A phenylalanine at the end of a helix, beside a loop of small and nonpolar residues, is the landmark of this site on a bacterial HTH marR-type domain-containing protein. The binder is a 63-residue minibinder with two helices and a short tail. Nothing here is measured: every structure and binding outcome is a computational prediction.

Target sequence: MACTSANEQLFDHLVRCETRLYNAVGERLKADHGIVASQFEFLRYLGRHPRSRVADIATTFAVGIGATSKGIDRLEARRWVRRVPNPEDRRSSLIELTPAGRDLVAAAEQTFREQLETLLAPAITDDQARTLMPVLAALRHALEQRNIGLPTG

Starting binder: HKLSPAEKRRKATSKALDKLYMEVMDLIAENEGDLKLVSKLDDIGDAIFIAIMRVNGVPPSTY

Co-folded model of the target and the binder:
Amino acid sequence: MACTSANEQLFDHLVRCETRLYNAVGERLKADHGIVASQFEFLRYLGRHPRSRVADIATTFAVGIGATSKGIDRLEARRWVRRVPNPEDRRSSLIELTPAGRDLVAAAEQTFREQLETLLAPAITDDQARTLMPVLAALRHALEQRNIGLPTG
Amino acid sequence: HKLSPAEKRRKATSKALDKLYMEVMDLIAENEGDLKLVSKLDDIGDAIFIAIMRVNGVPPSTY
Repeated sequence: MACTSANEQLFDHLVRCETRLYNAVGERLKADHGIVASQFEFLRYLGRHPRSRVADIATTFAVGIGATSKGIDRLEARRWVRRVPNPEDRRSSLIELTPAGRDLVAAAEQTFREQLETLLAPAITDDQARTLMPVLAALRHALEQRNIGLPTG
Repeated sequence: HKLSPAEKRRKATSKALDKLYMEVMDLIAENEGDLKLVSKLDDIGDAIFIAIMRVNGVPPSTY
């Protein structure tokens, strides 16, 4: 049996924790609201950026504009968003939340917060979270400052 | 300007995943009345969407 370094163990723990937490949040969002994680991310974005263009959304998520448009069609079919004509560029649509979409985002954000509390509280005390957060923030900052992990080309 | 082989592979992969995502969305639209199938197709579409983001180095936004 090979001995693994502290850095290798840290990486393994981070990956496994992220994967399980993300999946558990997605399962709860689907159970409570009938949405998947990517739909939640779209809806949250639209709540913060009303009247976004499809191209702006596509750029933000790094997904092709055609695929983004199909994802928006799915949300529109559920009546959570609507396309508003863009009189300045008829090849693009402005996207906004409906009242039902706004209510859904608020409820789903509540579910997200409650699920995180449920998942983290049994494993991490408030003091441990206070200690851990600046360490992880420093790692994130170092990676983002040097653009590490972004694809080239 | 000439792309590296790795850059060509990434772009081709991203384009292929976009197409798969759009096909899943079309299947959802074709099967709207079958709630169990649509629920499974939503899961498949979500996995593809997340894969596109990962191939392009974009994590889900949480902050």

Each variant is made from the incumbent, the best design so far, and compared with it. All substitutions are in the binder.

Q: How would Y21R with I50T change the interaction with the target?

A: It is predicted to weaken it greatly. In the starting binder, Y21 on helix 1 rests against target A67 and G71, and I50 on helix 2 meets target Y22. The variant cannot be placed reliably. Losing nonpolar surface on both helices is a plausible cause, but neither substitution is isolated.

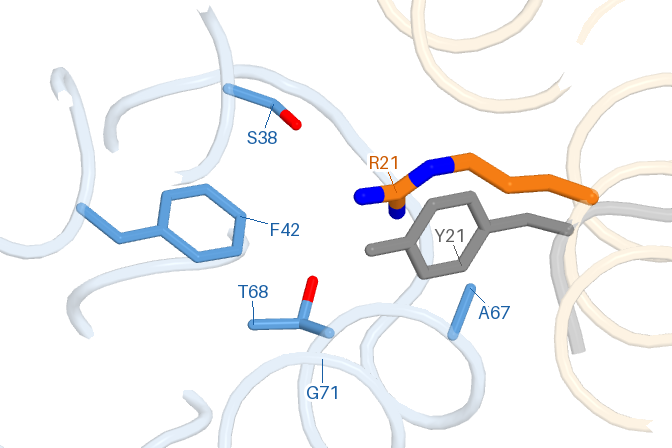
Y21R, with the old side chain gray, the new one orange, and target residues including F42, A67 and G71 blue. Here and below, any dashes link polar atoms that lie close in one sampled model; a bond that most other predictions lack is treated as absent in the text.

Q: True or false: the M53Y variant binds less tightly than the incumbent.

A: True, according to the prediction. Both side chains reach target F61 from helix 2. Binder V58 loses its contact with that ring, while binder N56 gains target P151. Flexible methionine may fit this spot more easily than rigid tyrosine.

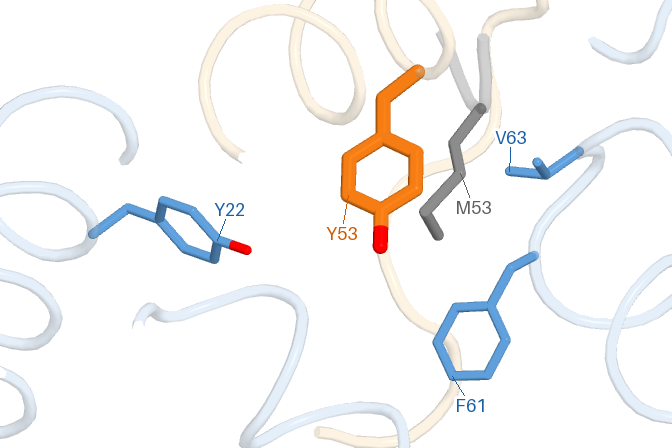
M53Y beside target Y22, F61 and V63.

Q: Would you keep the D34N variant or drop it?

A: Keep it; predicted binding improves, and it becomes the incumbent. This loop position sheds a negative charge but has no lasting target contact in either form. Binder V58 also leaves target F61, so the contacts do not explain the gain.

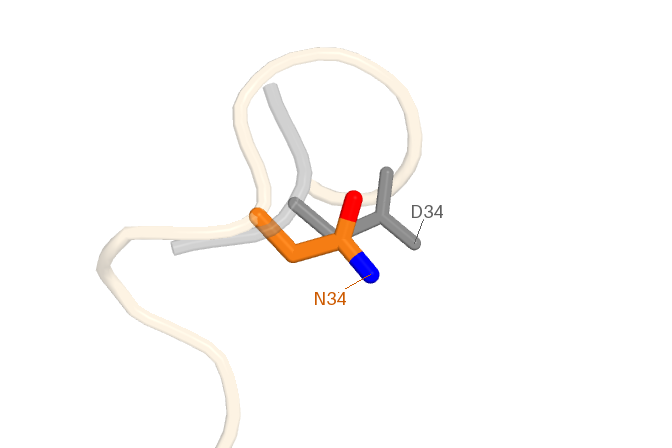
D34N, with no target residue near enough to draw.

Q: Does D46S with S61G retain, exceed or fall short of the incumbent's binding?

A: It exceeds it in the model, and both substitutions carry forward. On helix 2, S46 still touches target V36 and hydrogen-bonds to the S38 backbone, though aspartate's bond to the S38 side chain goes. In the tail, G61 forms a backbone hydrogen bond to target E41, which serine only grazes. Binder D42 gains target V36, and binder V58 regains target F61. Less charge against the target backbone or a more flexible tail could be responsible.

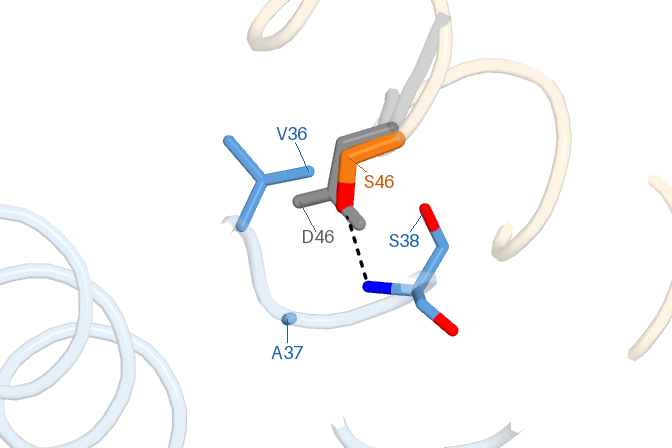
D46S beside target V36, A37 and S38.

Q: Suppose Y21L is introduced. What happens to binding?

A: Predicted binding decreases. Leucine keeps target A67 but misses G71, suggesting that the longer, flat ring covers these small residues better. Binder D18 also loses target A67, and binder D42 its hydrogen bond to target Q39.

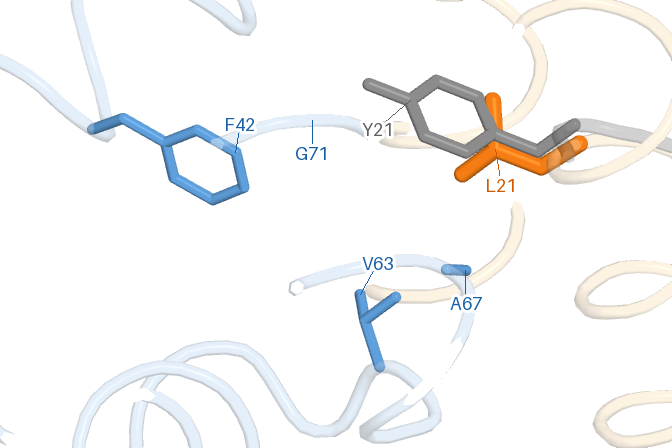
Y21L near target F42, V63, A67 and G71.

Q: How would I50Y change the interaction?

A: It likely wouldn't, by the prediction. Tyrosine keeps isoleucine's contact with target Y22 and adds hydrogen bonds to target Y22, E41 and the backbone of A37 and S38. However, binder R54 loses its salt bridge to target E18. That loss, or the cost of burying a hydroxyl, may offset the gains. I50 stays.

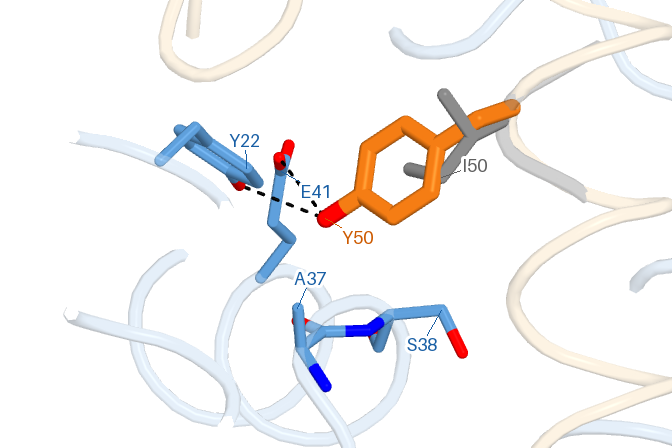
I50Y among target Y22, A37, S38 and E41.

Q: True or false: K40R with Y63H binds less tightly than the incumbent.

A: False; computed binding is roughly equal, and the incumbent stands. Position 40 on helix 2 makes no steady contact either way. At the tail's tip, Y63 lies against target E41 and R44, whereas H63 lies against target T60 and F61, its backbone hydrogen-bonded to target R48. This may be an even trade.

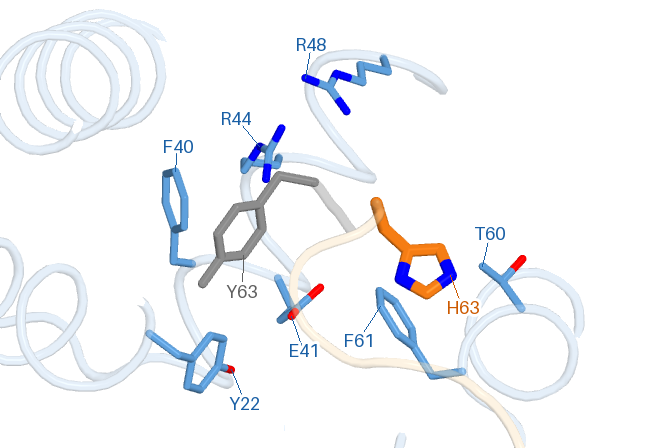
Y63H with target E41, R44, R48, T60 and F61.

Q: Would you keep or drop M22W with R54H?

A: Drop it; predicted binding suffers badly. On helix 1, the bulky tryptophan keeps methionine's contacts with target G66 and K70 but loses A67. On helix 2, the shorter, mostly neutral histidine gives up arginine's salt bridge to target E18 and only brushes P151. Either change could account for the fall.

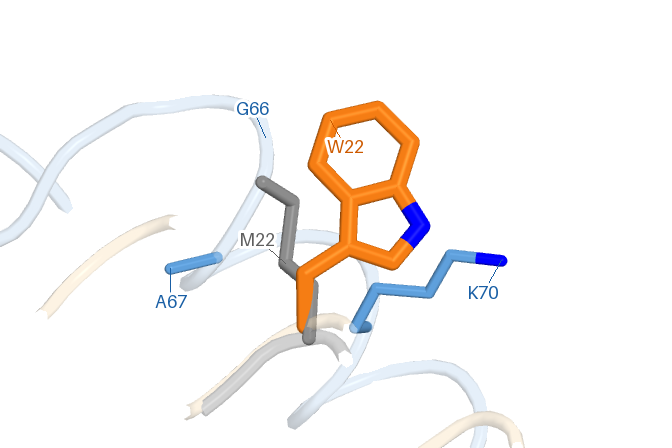
M22W beside target G66, A67 and K70.

Q: Does M22E retain, exceed or fall short of the incumbent's binding?

A: It retains it in the model, and M22 stays. Glutamate preserves the contacts with target G66, A67 and K70 and adds a hydrogen bond to the A67 backbone. A slim, flexible shape may matter more here than hydrophobicity.

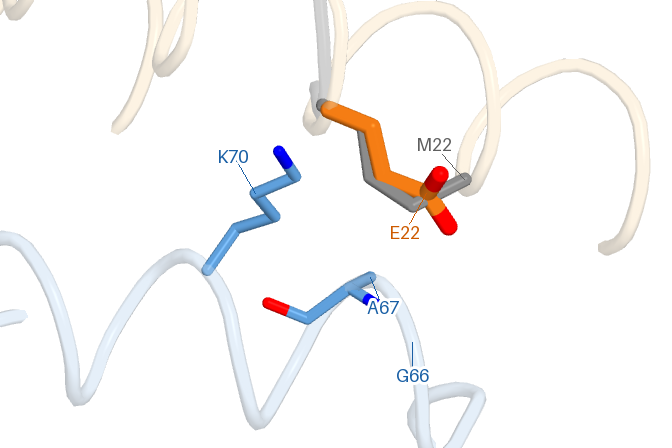
M22E beside target G66, A67 and K70.

Q: If E32Q and N56F are introduced together, what happens to binding?

A: It is predicted to drop sharply. Binder N56, at the end of helix 2, hydrogen-bonds to the backbone of target A62. Phenylalanine's side chain cannot do this and meets target P151 instead. Loop position 32 only skims the target in either form, so N56F is the likelier cause, though it is not tested alone.

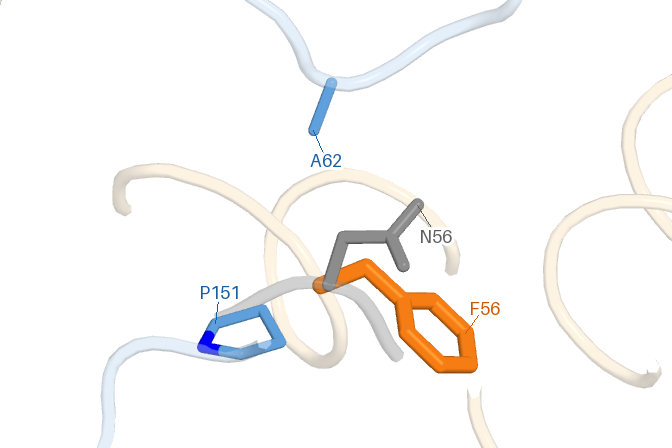
N56F with target A62 and P151.

Q: How would D18F with P60I change the interaction?

A: It is expected to weaken it severely. In the incumbent, D18 on helix 1 hydrogen-bonds to the backbone of target G64 and touches A67, while P60 in the tail leans on target Y22. The variant has no dependable modelled placement. Losing aspartate's hydrogen bond or proline's rigidity could each contribute.

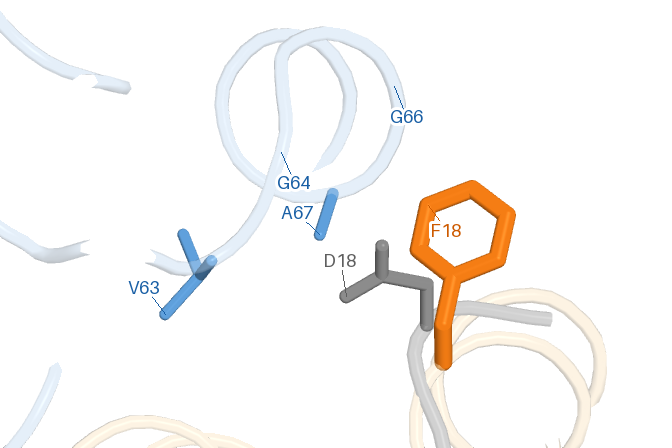
D18F near target V63, G64, G66 and A67.

Q: True or false: S4T with Y63Q binds less tightly than the incumbent.

A: False; it is predicted to bind more tightly, and both substitutions join the incumbent. Position 4, ahead of helix 1, has no steady contact in either form. Q63 leaves target E41 and R44 for T60 and F61, with its backbone hydrogen-bonded to target R48. The earlier H63 variant makes the same contacts without a gain, so they alone do not explain this one.

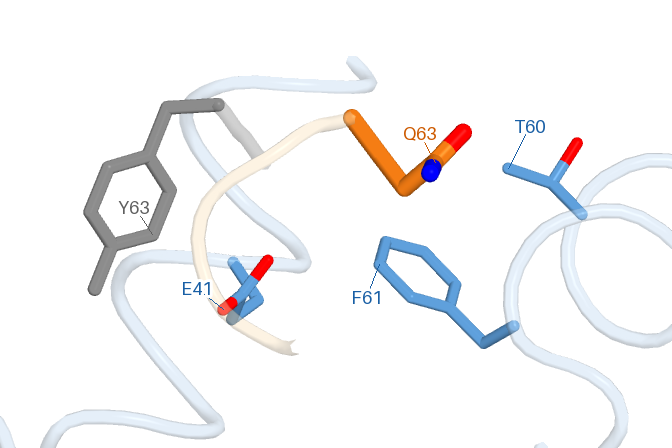
Y63Q with target E41, T60 and F61, the old binder overlaid on the new pose.

Q: Would you keep or drop Y21D with I52N?

A: Drop it; modelled binding suffers heavily. D21 touches target A67 but not G71, and N52 on helix 2 replaces isoleucine against target V63. Hydrogen bonds from binder D42 to target Q39 and from binder S46 to the target A37 backbone disappear. Both substitutions put polar groups against nonpolar surface, which is probably costly.

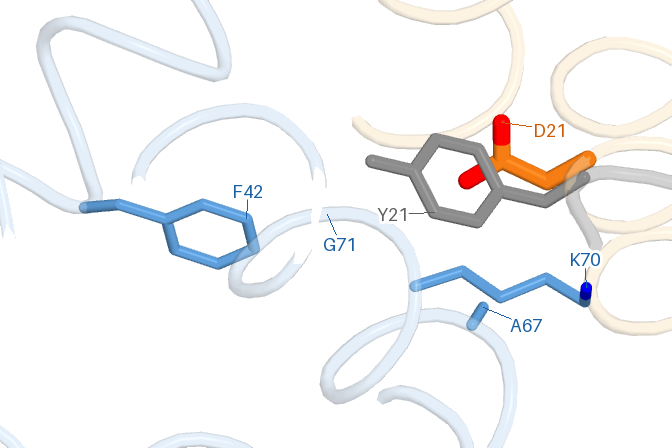
Y21D near target F42, A67, K70 and G71.

Q: Does F49L with V55E retain, exceed or fall short of the incumbent's binding?

A: It falls short in the prediction. F49 on helix 2 nestles among target S38, F42, F61 and V63, and leucine no longer reaches F61. Binder position 55 hardly meets target P151 in either form. An underfilled pocket seems the likelier reason, although the new charge could contribute.

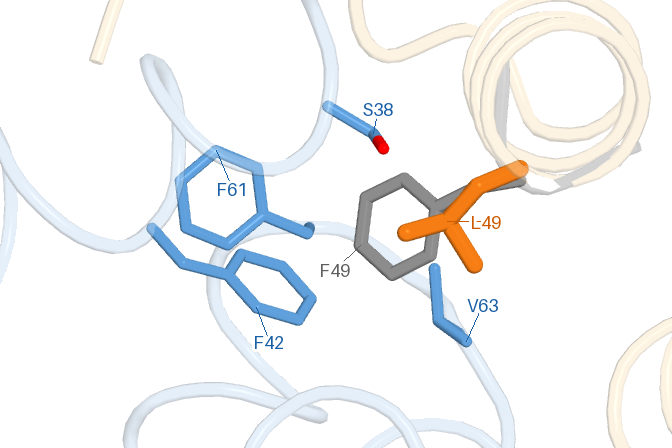
F49L among target S38, F42, F61 and V63.

Q: Suppose Y21I is introduced. What happens to binding?

A: Computed binding decreases. Like leucine and aspartate, isoleucine touches target A67 and misses G71. Binder F49 also shifts from target F61 to A67. Hydrophobicity alone apparently cannot replace tyrosine's shape and reach.

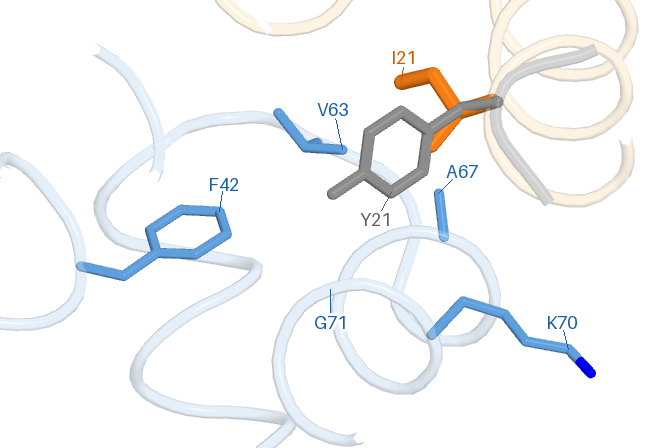
Y21I near target F42, V63, A67 and G71.

Q: How would P60F with G61Q change the interaction?

A: It would weaken it, by the prediction. Binder F60 spreads from target Y22 onto A37, S38 and E41. Binder Q61 trades glycine's backbone hydrogen bond to target E41 for a bond to E18. Meanwhile, binder S46 loses its bond to target A37, and binder V58 slips from target F61 to A62. The larger side chains may distort a turn that suits proline and glycine.

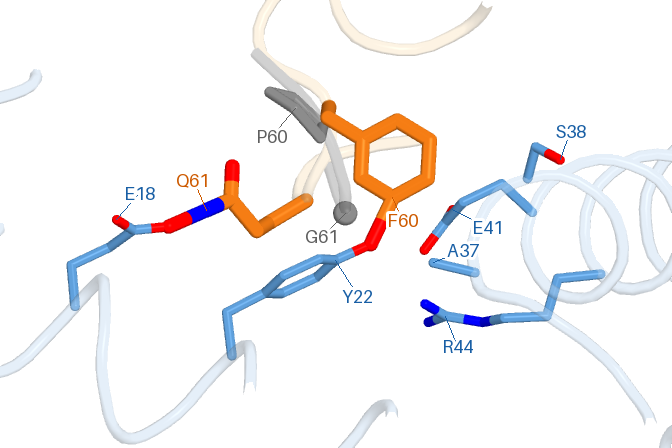
P60F and G61Q with target E18, Y22, A37, S38 and E41.

Q: True or false: the R10Q variant binds less tightly than the incumbent.

A: True; predicted binding is far weaker. R10 on helix 1 lies along target P151 and G153 and hydrogen-bonds to the G153 backbone. Glutamine reaches only P151, bonding to its backbone instead. Because G153 ends the target chain shown, arginine's length and positive charge may suit the terminal carboxylate.

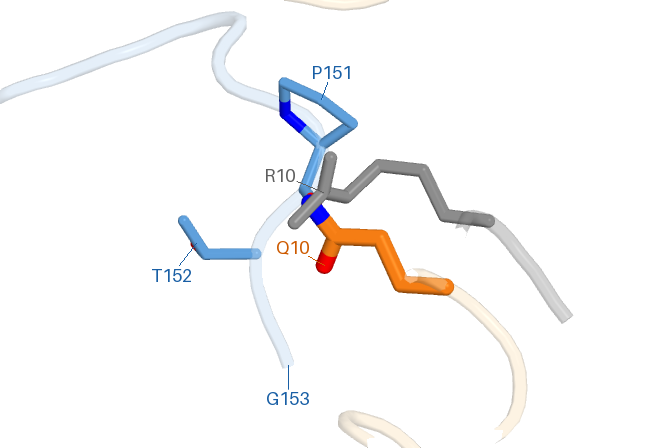
R10Q beside target P151, T152 and G153.

The best design overall carries S4T, D34N, D46S, S61G and Y63Q. It is predicted to bind far better than the start, with a confidently modelled interface.

Final binder: HKLTPAEKRRKATSKALDKLYMEVMDLIAENEGNLKLVSKLDDIGSAIFIAIMRVNGVPPGTQ

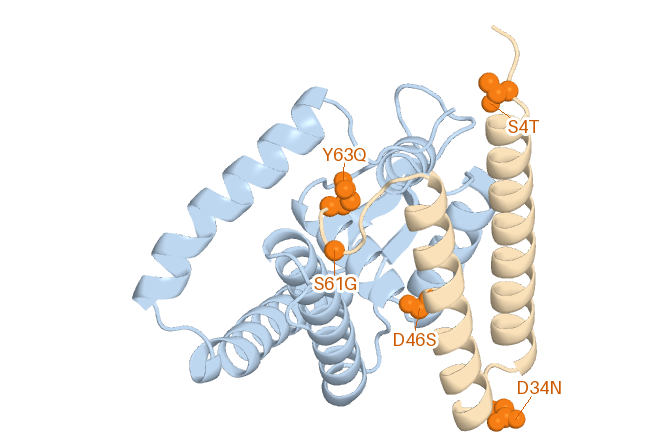
The final complex, with the target pale blue, the binder pale orange, and side chains that differ from the start as orange spheres.

On binder helix 1, the predictions favor arginine at 10 for the target's chain end and tyrosine at 21 across target A67 and G71. Position 22 accepts methionine or glutamate. On helix 2, they favor methionine over tyrosine at 53, against target F61, while 50 accepts isoleucine or tyrosine. Binder D26, D42 and D43 form salt bridges with target K70, R74 and K30, respectively, but are never varied.

Paired substitutions give less certain support to nonpolar F49 and I52 around target V63, and to small polar side chains at binder 18, 46 and 56 that hydrogen-bond to the target backbone. They also point to a binder tail with P60, G61 and Q63. The predictions argue against shortening positions 10 or 21 and, more tentatively, against bulky residues at 18, 22, 56, 60 or 61, even where the bulk adds contacts.